# Mutating a nanobody against a Chara braunii A/B barrel protein

A lysine on one of the target's loops offers a positive charge beside a stretch of hydrophobic side chains, and the starting nanobody meets it with an aspartate. The target is a stress-response A/B barrel domain-containing protein from Chara braunii, possibly a single domain of it. Every structure and binding effect described here is a prediction, and none has been measured.

Target sequence: MLRHVALLEMKDGTPDSAVAGILTELESLKRTLPAEVKLVNYTFGQDAGLVPSGNAHVAVVADFEDEDGYRAYQSNAEHQAIIKNFIIPHLRKLTTSQFIIKA

Starting nanobody: QVQLVETGGGLVQAGGSLRLSCAASGNGYYIVDAGWYRQAPGKQRELVAAITGVGDTDYADSVQGRFTISRDNAKNAVYLQMNSLTPEDTAVYFCNAELINIGRSGPPKDYWGQGTQVTVSS

A model of the two together, with the target as the first chain:
């Protein structure tokens, strides 16, 4: 199983409504991603505020059966539209990692 | 490889208009913040107009009211509409943009186009 983690750091002054909009769009995407994405788990959220500063503002964790599923996710048009219209305008930094989860 | 590609430069008579376009090439690259700069012979490069990811704009005093910067996120492009051109607007115009690649970690990185010549004749 392949786990993809994305951490979104938003620009200073990004309104709470922009972060809420991202999460709403990801909830919609979770329901509409096609079977070729081979999605096993898909969770995301706003930073809980447990650390005073330095955390990313949004975290996304997606598990795929294999690398082909990850590639299908990355090329998915609805996912790319969320990136273009909801994430990019507010994004200060993107940090990602992909790793294998062994049974 | 990613490139910023400028189009729309050329020769125009004073009082005329031109529209410059700047597009990011390369799969997975997106324009975050961008601007247009210009450089006339023997002068320093100067900012003409800037636009943020959310569409906030800023202009040099010398072009305020004549030039309009805009963006089309679906086309991954930024535009400069230049009206009421004068010979003093003659310069090489450069697109500058912060680009992010969604397949890589990191902050947006700064890129420059190769420039497009604008010549305004009297």
């Amino acid at each position: 199983m392949l786990r993809h983690v994305a951490l979104l750091e938003m620009k200073d002054g990004t309104p709470d409504s922009a972060v809420a909009g991202i999460l709403t769009e990801l909830e919609s995407l979770k329901r509409t991603l096609p079977a070729e994405v081979k999605l096993v788990n898909y969770t995301f959220g706003q930073d809980a505020g447990l650390v005073p500063s330095g955390n990313a503002h949004v975290a996304v964790v997606a598990d795929f059966e294999d690398e082909d599923g990850y590639r299908a996710y990355q090329s998915n048009a609805e996912h790319q539209a969320i990136i273009k219209n909801f994430i990019i305008p507010h994004l200060r930094k993107l940090t990602t990692s992909q790793f294998i989860i062994k049974a | 490889q990613v490139q910023l590609v400028e189009t729309g430069g050329g020769l125009v008579q004073a009082g005329g208009s031109l529209r410059l376009s700047c597009a990011a090439s390369g799969n997975g690259y997106y324009i975050v913040d961008a601007g247009w700069y210009r450089q006339a012979p023997g002068k320093q490069r100067e900012l003409v107009a800037a636009i943020t990811g959310v569409g906030d704009t800023d202009y040099a005093d010398s072009v305020q009211g004549r030039f309009t910067i805009s963006r089309d996120n679906a086309k991954n492009a930024v535009y400069l509409q230049m009206n009421s051109l004068t010979p003093e607007d003659t310069a090489v115009y450069f697109c500058n943009a912060e680009l992010i690649n969604i397949g890589r970690s990191g902050p947006p990185k700064d890129y420059w186009g190769q420039g497009t010549q604008v010549t305004v004749s009297s």

Residues are numbered sequentially along each chain, without an antibody numbering scheme. The lysine is target K11, and its partner is binder D33 in CDR1. Binder Y30 and V54 rest on the target's 84–89 stretch, while CDR3 reaches from target I83, in a helix, to the strand at K93–T96. Each trial is compared with the parent sequence, meaning the best design so far.

## R104F

What happens when an arginine in CDR3 becomes phenylalanine? Predicted binding is essentially unchanged. Both side chains only graze target L94, so the position seems to contribute little. The parent sequence keeps R104.

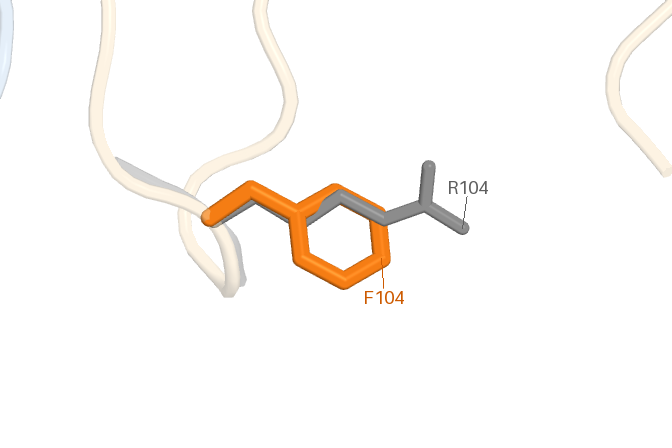
R104F, with no target residue near enough to draw; close-ups show the old side chain in gray, the new one in orange and target residues in blue. The close-ups each come from a single predicted structure, whose polar contacts are dashed; a bond that most other predictions lack is treated as absent in the text.

## I31W

How does tryptophan fare at position 31 in CDR1? Predicted affinity decreases. Binder I31 makes only glancing contact with target I88, and the variant cannot be placed reliably on the target. The bulky ring may disturb CDR1, though no contacts are available to show it. I31 stays.

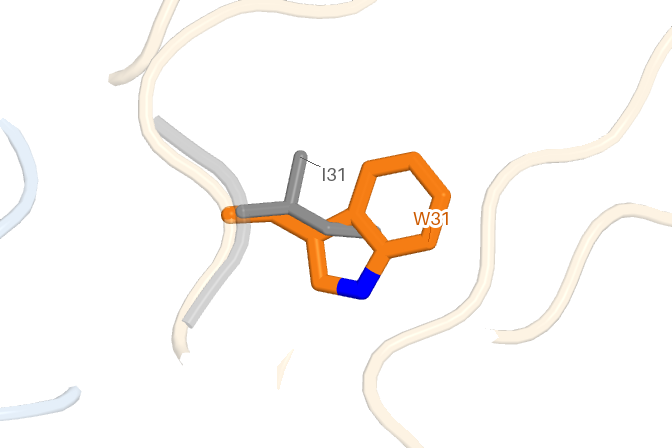
I31W, with no target residue close enough to appear.

## S105Y

What does a tyrosine do in place of this CDR3 serine? Predicted binding is sharply reduced. Binder S105 lies against target T95 and hydrogen-bonds to the backbone of T96. With tyrosine the binding geometry becomes uncertain, perhaps because a ring cannot fit so close to the strand. The mutation is dropped.

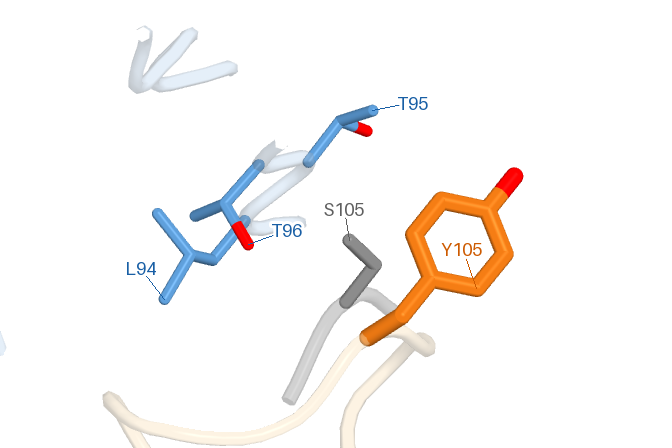
S105Y laid onto the earlier design's pose, with target L94, T95 and T96.

## Y30K

Can lysine stand in for tyrosine in CDR1? Predicted affinity decreases greatly. The ring of binder Y30 covers target K84 and I88, whereas the lysine variant has no dependable modelled position. Losing that flat surface and bringing a positive charge near K84 could both contribute. Y30 is retained.

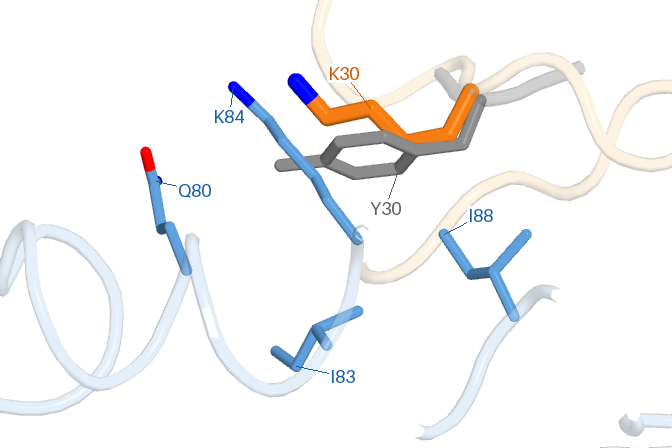
Y30K beside target Q80, I83, K84 and I88.

## V54Y

What follows from enlarging a CDR2 valine to tyrosine? Predicted binding is reduced. Binder V54 sits against target P89, a natural hydrophobic partner for it. The variant's placement is unclear, so crowding against this loop is only a possible cause. The parent sequence keeps valine.

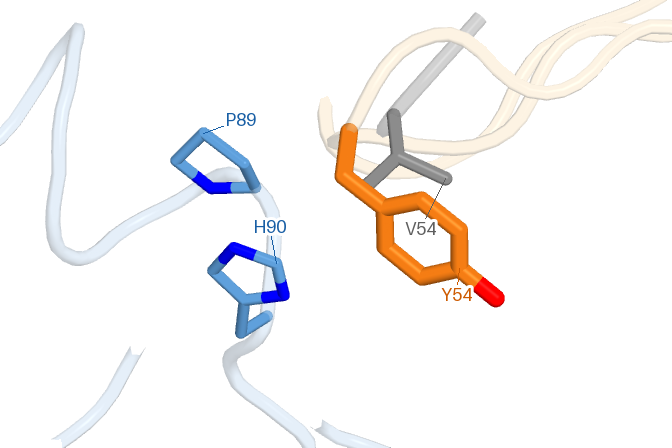
V54Y near target P89 and H90.

## S105R

How does a flexible, charged side chain do at position 105? Predicted affinity falls steeply. The serine's contacts with target T95 and T96 give way to a complex that cannot be modelled with confidence. Arginine and tyrosine differ in chemistry but are both large, which points to limited room. S105 remains.

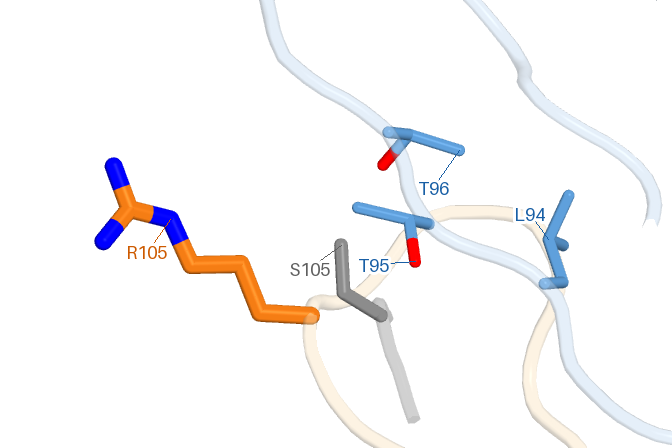
S105R alongside target L94, T95 and T96.

## G103W

What if a CDR3 glycine becomes tryptophan? Predicted binding is improved. Binder G103 has no consistent contact with the target, but W103 nestles against Y73, Q74, H79 and I83 on the target's helices. Its broad ring probably buries aromatic and aliphatic surface that glycine leaves uncovered. G103W joins the parent sequence.

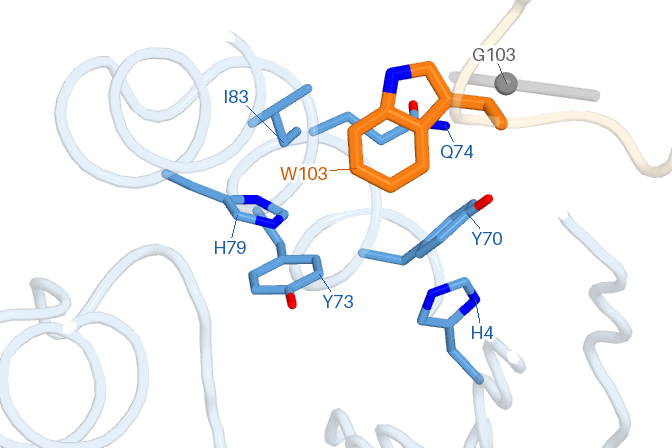
G103W among target H4, Y70, Y73, Q74, H79 and I83.

## I102Y

What is the effect of tyrosine at the neighboring position? Predicted affinity increases. Binder I102 touches target I83, while Y102 also reaches L8, I87, L91 and L94, apparently filling a hydrophobic hollow between helix and strands. Next door, binder W103 gains contact with target Y70 and loses it with I83. I102Y is carried forward.

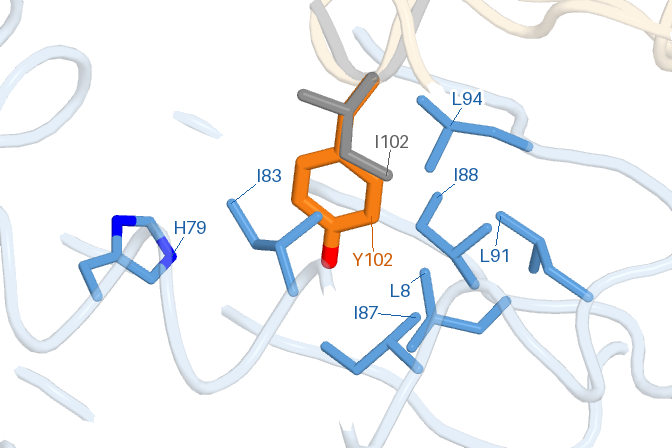
I102Y with target L8, H79, I83, I87, I88, L91 and L94.

## P108A

What comes of replacing this CDR3 proline with alanine? Predicted binding is improved. Binder P108 just brushes target L91 and R92, whereas A108 forms a backbone-to-backbone hydrogen bond with R92. Alanine has the backbone NH that proline lacks, which likely extends the pairing with the target strand.

Elsewhere, binder E98 gains a salt bridge to target K11, binder I100 and P107 settle against K93, and binder V54 leaves P89. The benefit may therefore be spread over several contacts. P108A enters the parent sequence.

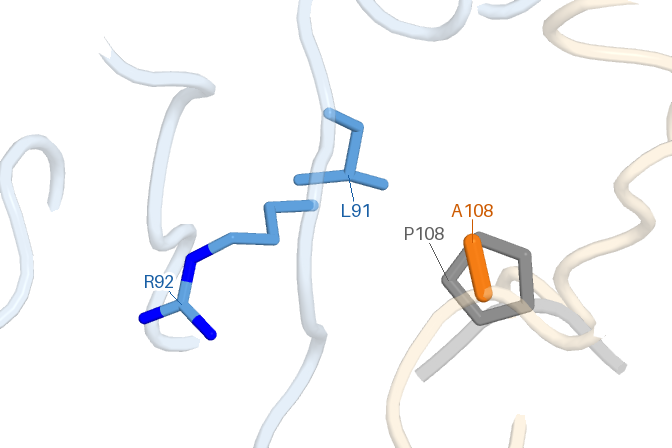
P108A next to target L91 and R92.

## S105N

How does asparagine, another polar residue, compare with serine? Predicted binding is greatly reduced. Binder N105 keeps the hydrogen bond to the target T96 backbone and adds contact with T95, but binder W103 loses its current contacts with target H4 and Y70. Even modest extra bulk may displace the loop, in keeping with the tyrosine and arginine trials. Serine is kept.

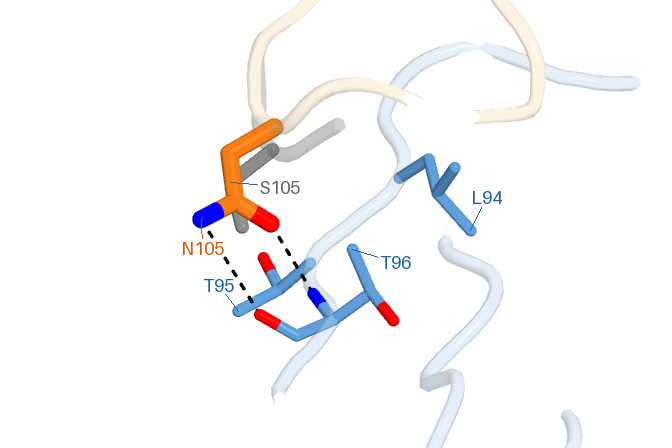
S105N against target L94, T95 and T96.

## P107R

What does arginine do at position 107 in CDR3? Predicted affinity stays about level. Binder P107 rests on target K93, and R107 lies along both R92 and K93, close to their positive charges. Added contact and repulsion may roughly cancel. The parent sequence retains proline.

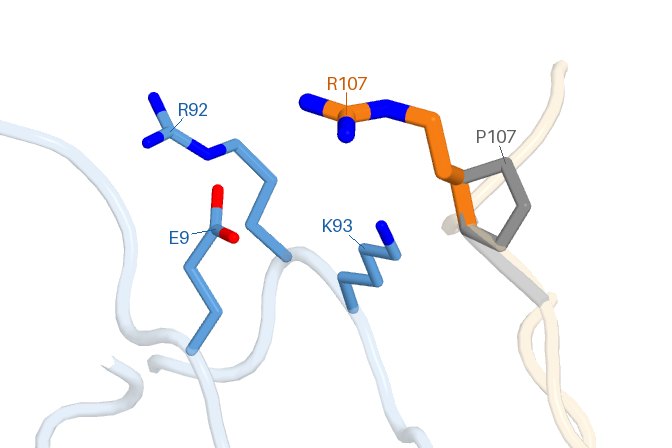
P107R with target E9, R92 and K93.

## R104E

Does reversing the charge at position 104 matter? Predicted binding is about the same. Arginine and glutamate alike only skim target L94 and T96. Together with the phenylalanine trial, this suggests a tolerant position at the edge of the interface. R104 stays.

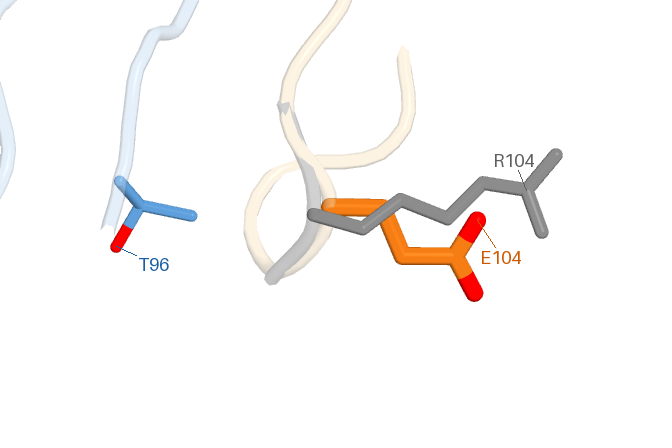
R104E near target T96.

## Y102W

What happens with a larger ring at position 102? Predicted affinity decreases markedly. Binder W102 meets the same target residues as tyrosine: L8, I83, I87, L91 and L94. However, binder W103 parts from target H4 and Y70, and binder framework residue A74 loses a backbone hydrogen bond to target K84. The larger ring may fit only by shifting the nanobody. Y102 is retained.

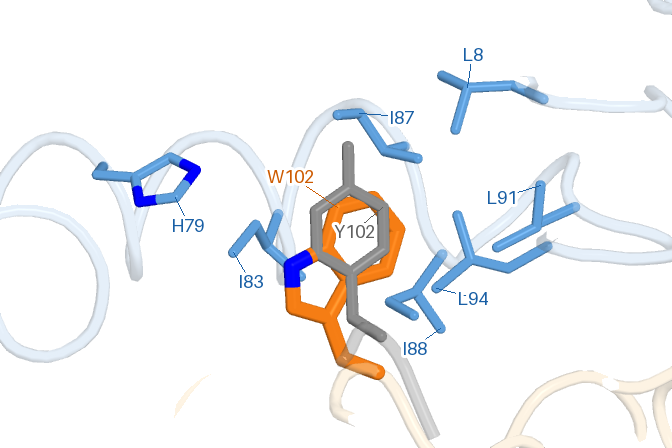
Y102W amid target L8, H79, I83, I87, I88, L91 and L94.

## Y102I

And if position 102 returns to isoleucine? Predicted binding is reduced. Of tyrosine's hydrophobic partners on the target, only I83 remains, and binder W103 again loses H4 and Y70. Tyrosine seems to lie between too small and too large, filling the hollow while supporting its neighbor. It stays in the parent sequence.

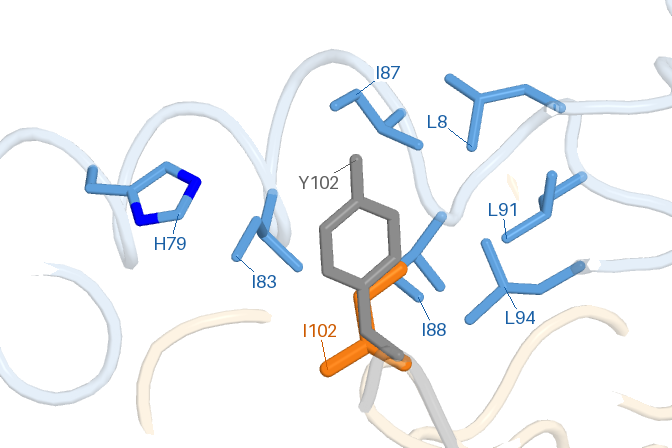
Y102I shown with target L8, H79, I83, I87, I88, L91 and L94.

## G53H

What results from giving a CDR2 glycine a histidine side chain? Predicted affinity drops substantially. Binder G53 hardly meets target P89, while H53 presses against it and hydrogen-bonds to its backbone. These added contacts do not explain the loss, although CDR2 may depend on glycine's flexibility or small size. G53 is kept.

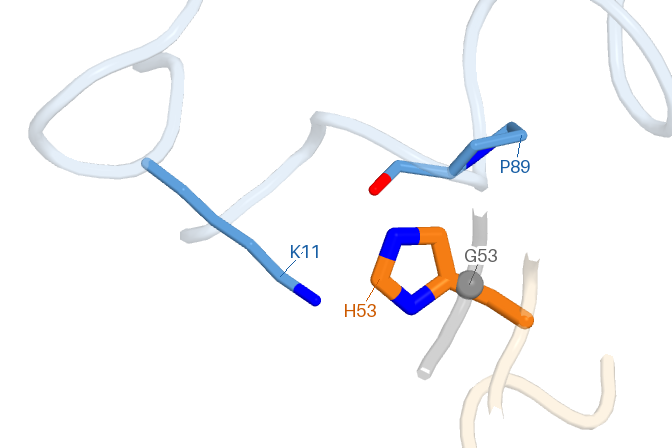
G53H beside target K11 and P89.

## N101M

How does methionine fare in place of a CDR3 asparagine? Predicted binding is reduced. Either residue makes only marginal contact with target L94, and binder V32 gains contact with target I88. The contacts leave this outcome unexplained. N101 remains.

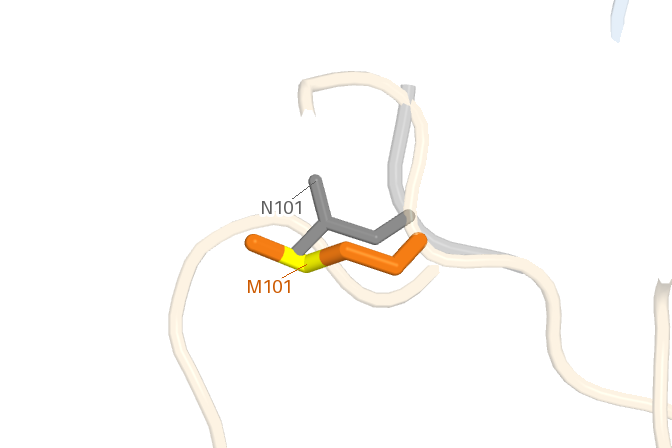
N101M, with no target residue within drawing range.

## The resulting design

Which design comes out best? It is I102Y/G103W/P108A, with greatly improved predicted binding over the start and a confidently modelled interface.

Final nanobody: QVQLVETGGGLVQAGGSLRLSCAASGNGYYIVDAGWYRQAPGKQRELVAAITGVGDTDYADSVQGRFTISRDNAKNAVYLQMNSLTPEDTAVYFCNAELINYWRSGPAKDYWGQGTQVTVSS

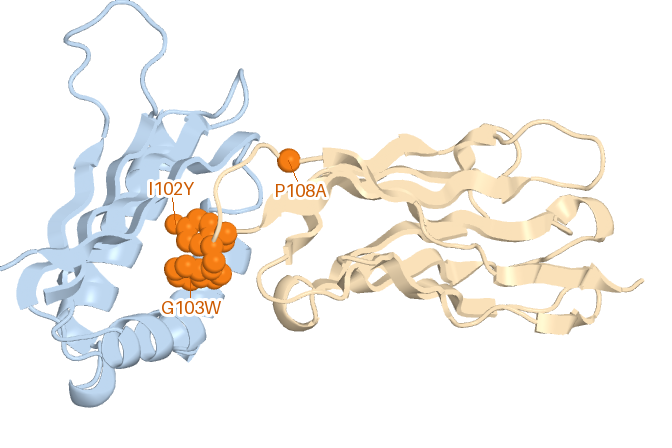
The whole final complex, with the target in pale blue, the binder in pale orange and the side chains that differ from the start as orange spheres.

## What does this target want from a binder?

The predictions favor an interface centered on CDR3. Tyrosine at binder position 102 suits the hollow lined by target L8, I83, I87, L91 and L94, and tryptophan at 103 covers target H4, Y70, Y73, Q74, H79 and I83. Along the target strand, the models favor a small serine at 105 bonding to T96, and backbone hydrogen bonds from binder G106 to L94 and from binder A108 to R92.

Around this core, aromatic binder Y30 lies over target I83, K84 and I88 and hydrogen-bonds to Q80. Binder I100 rests on target L91 and K93, and acidic binder D33 and E98 pair with target K11.

The predictions disfavor enlarging binder positions 31, 53, 54 or 105, as well as lysine at 30, methionine at 101, isoleucine or tryptophan at 102, and proline at 108. Positions 104 and 107 tolerate the mutations tried, with no predicted gain.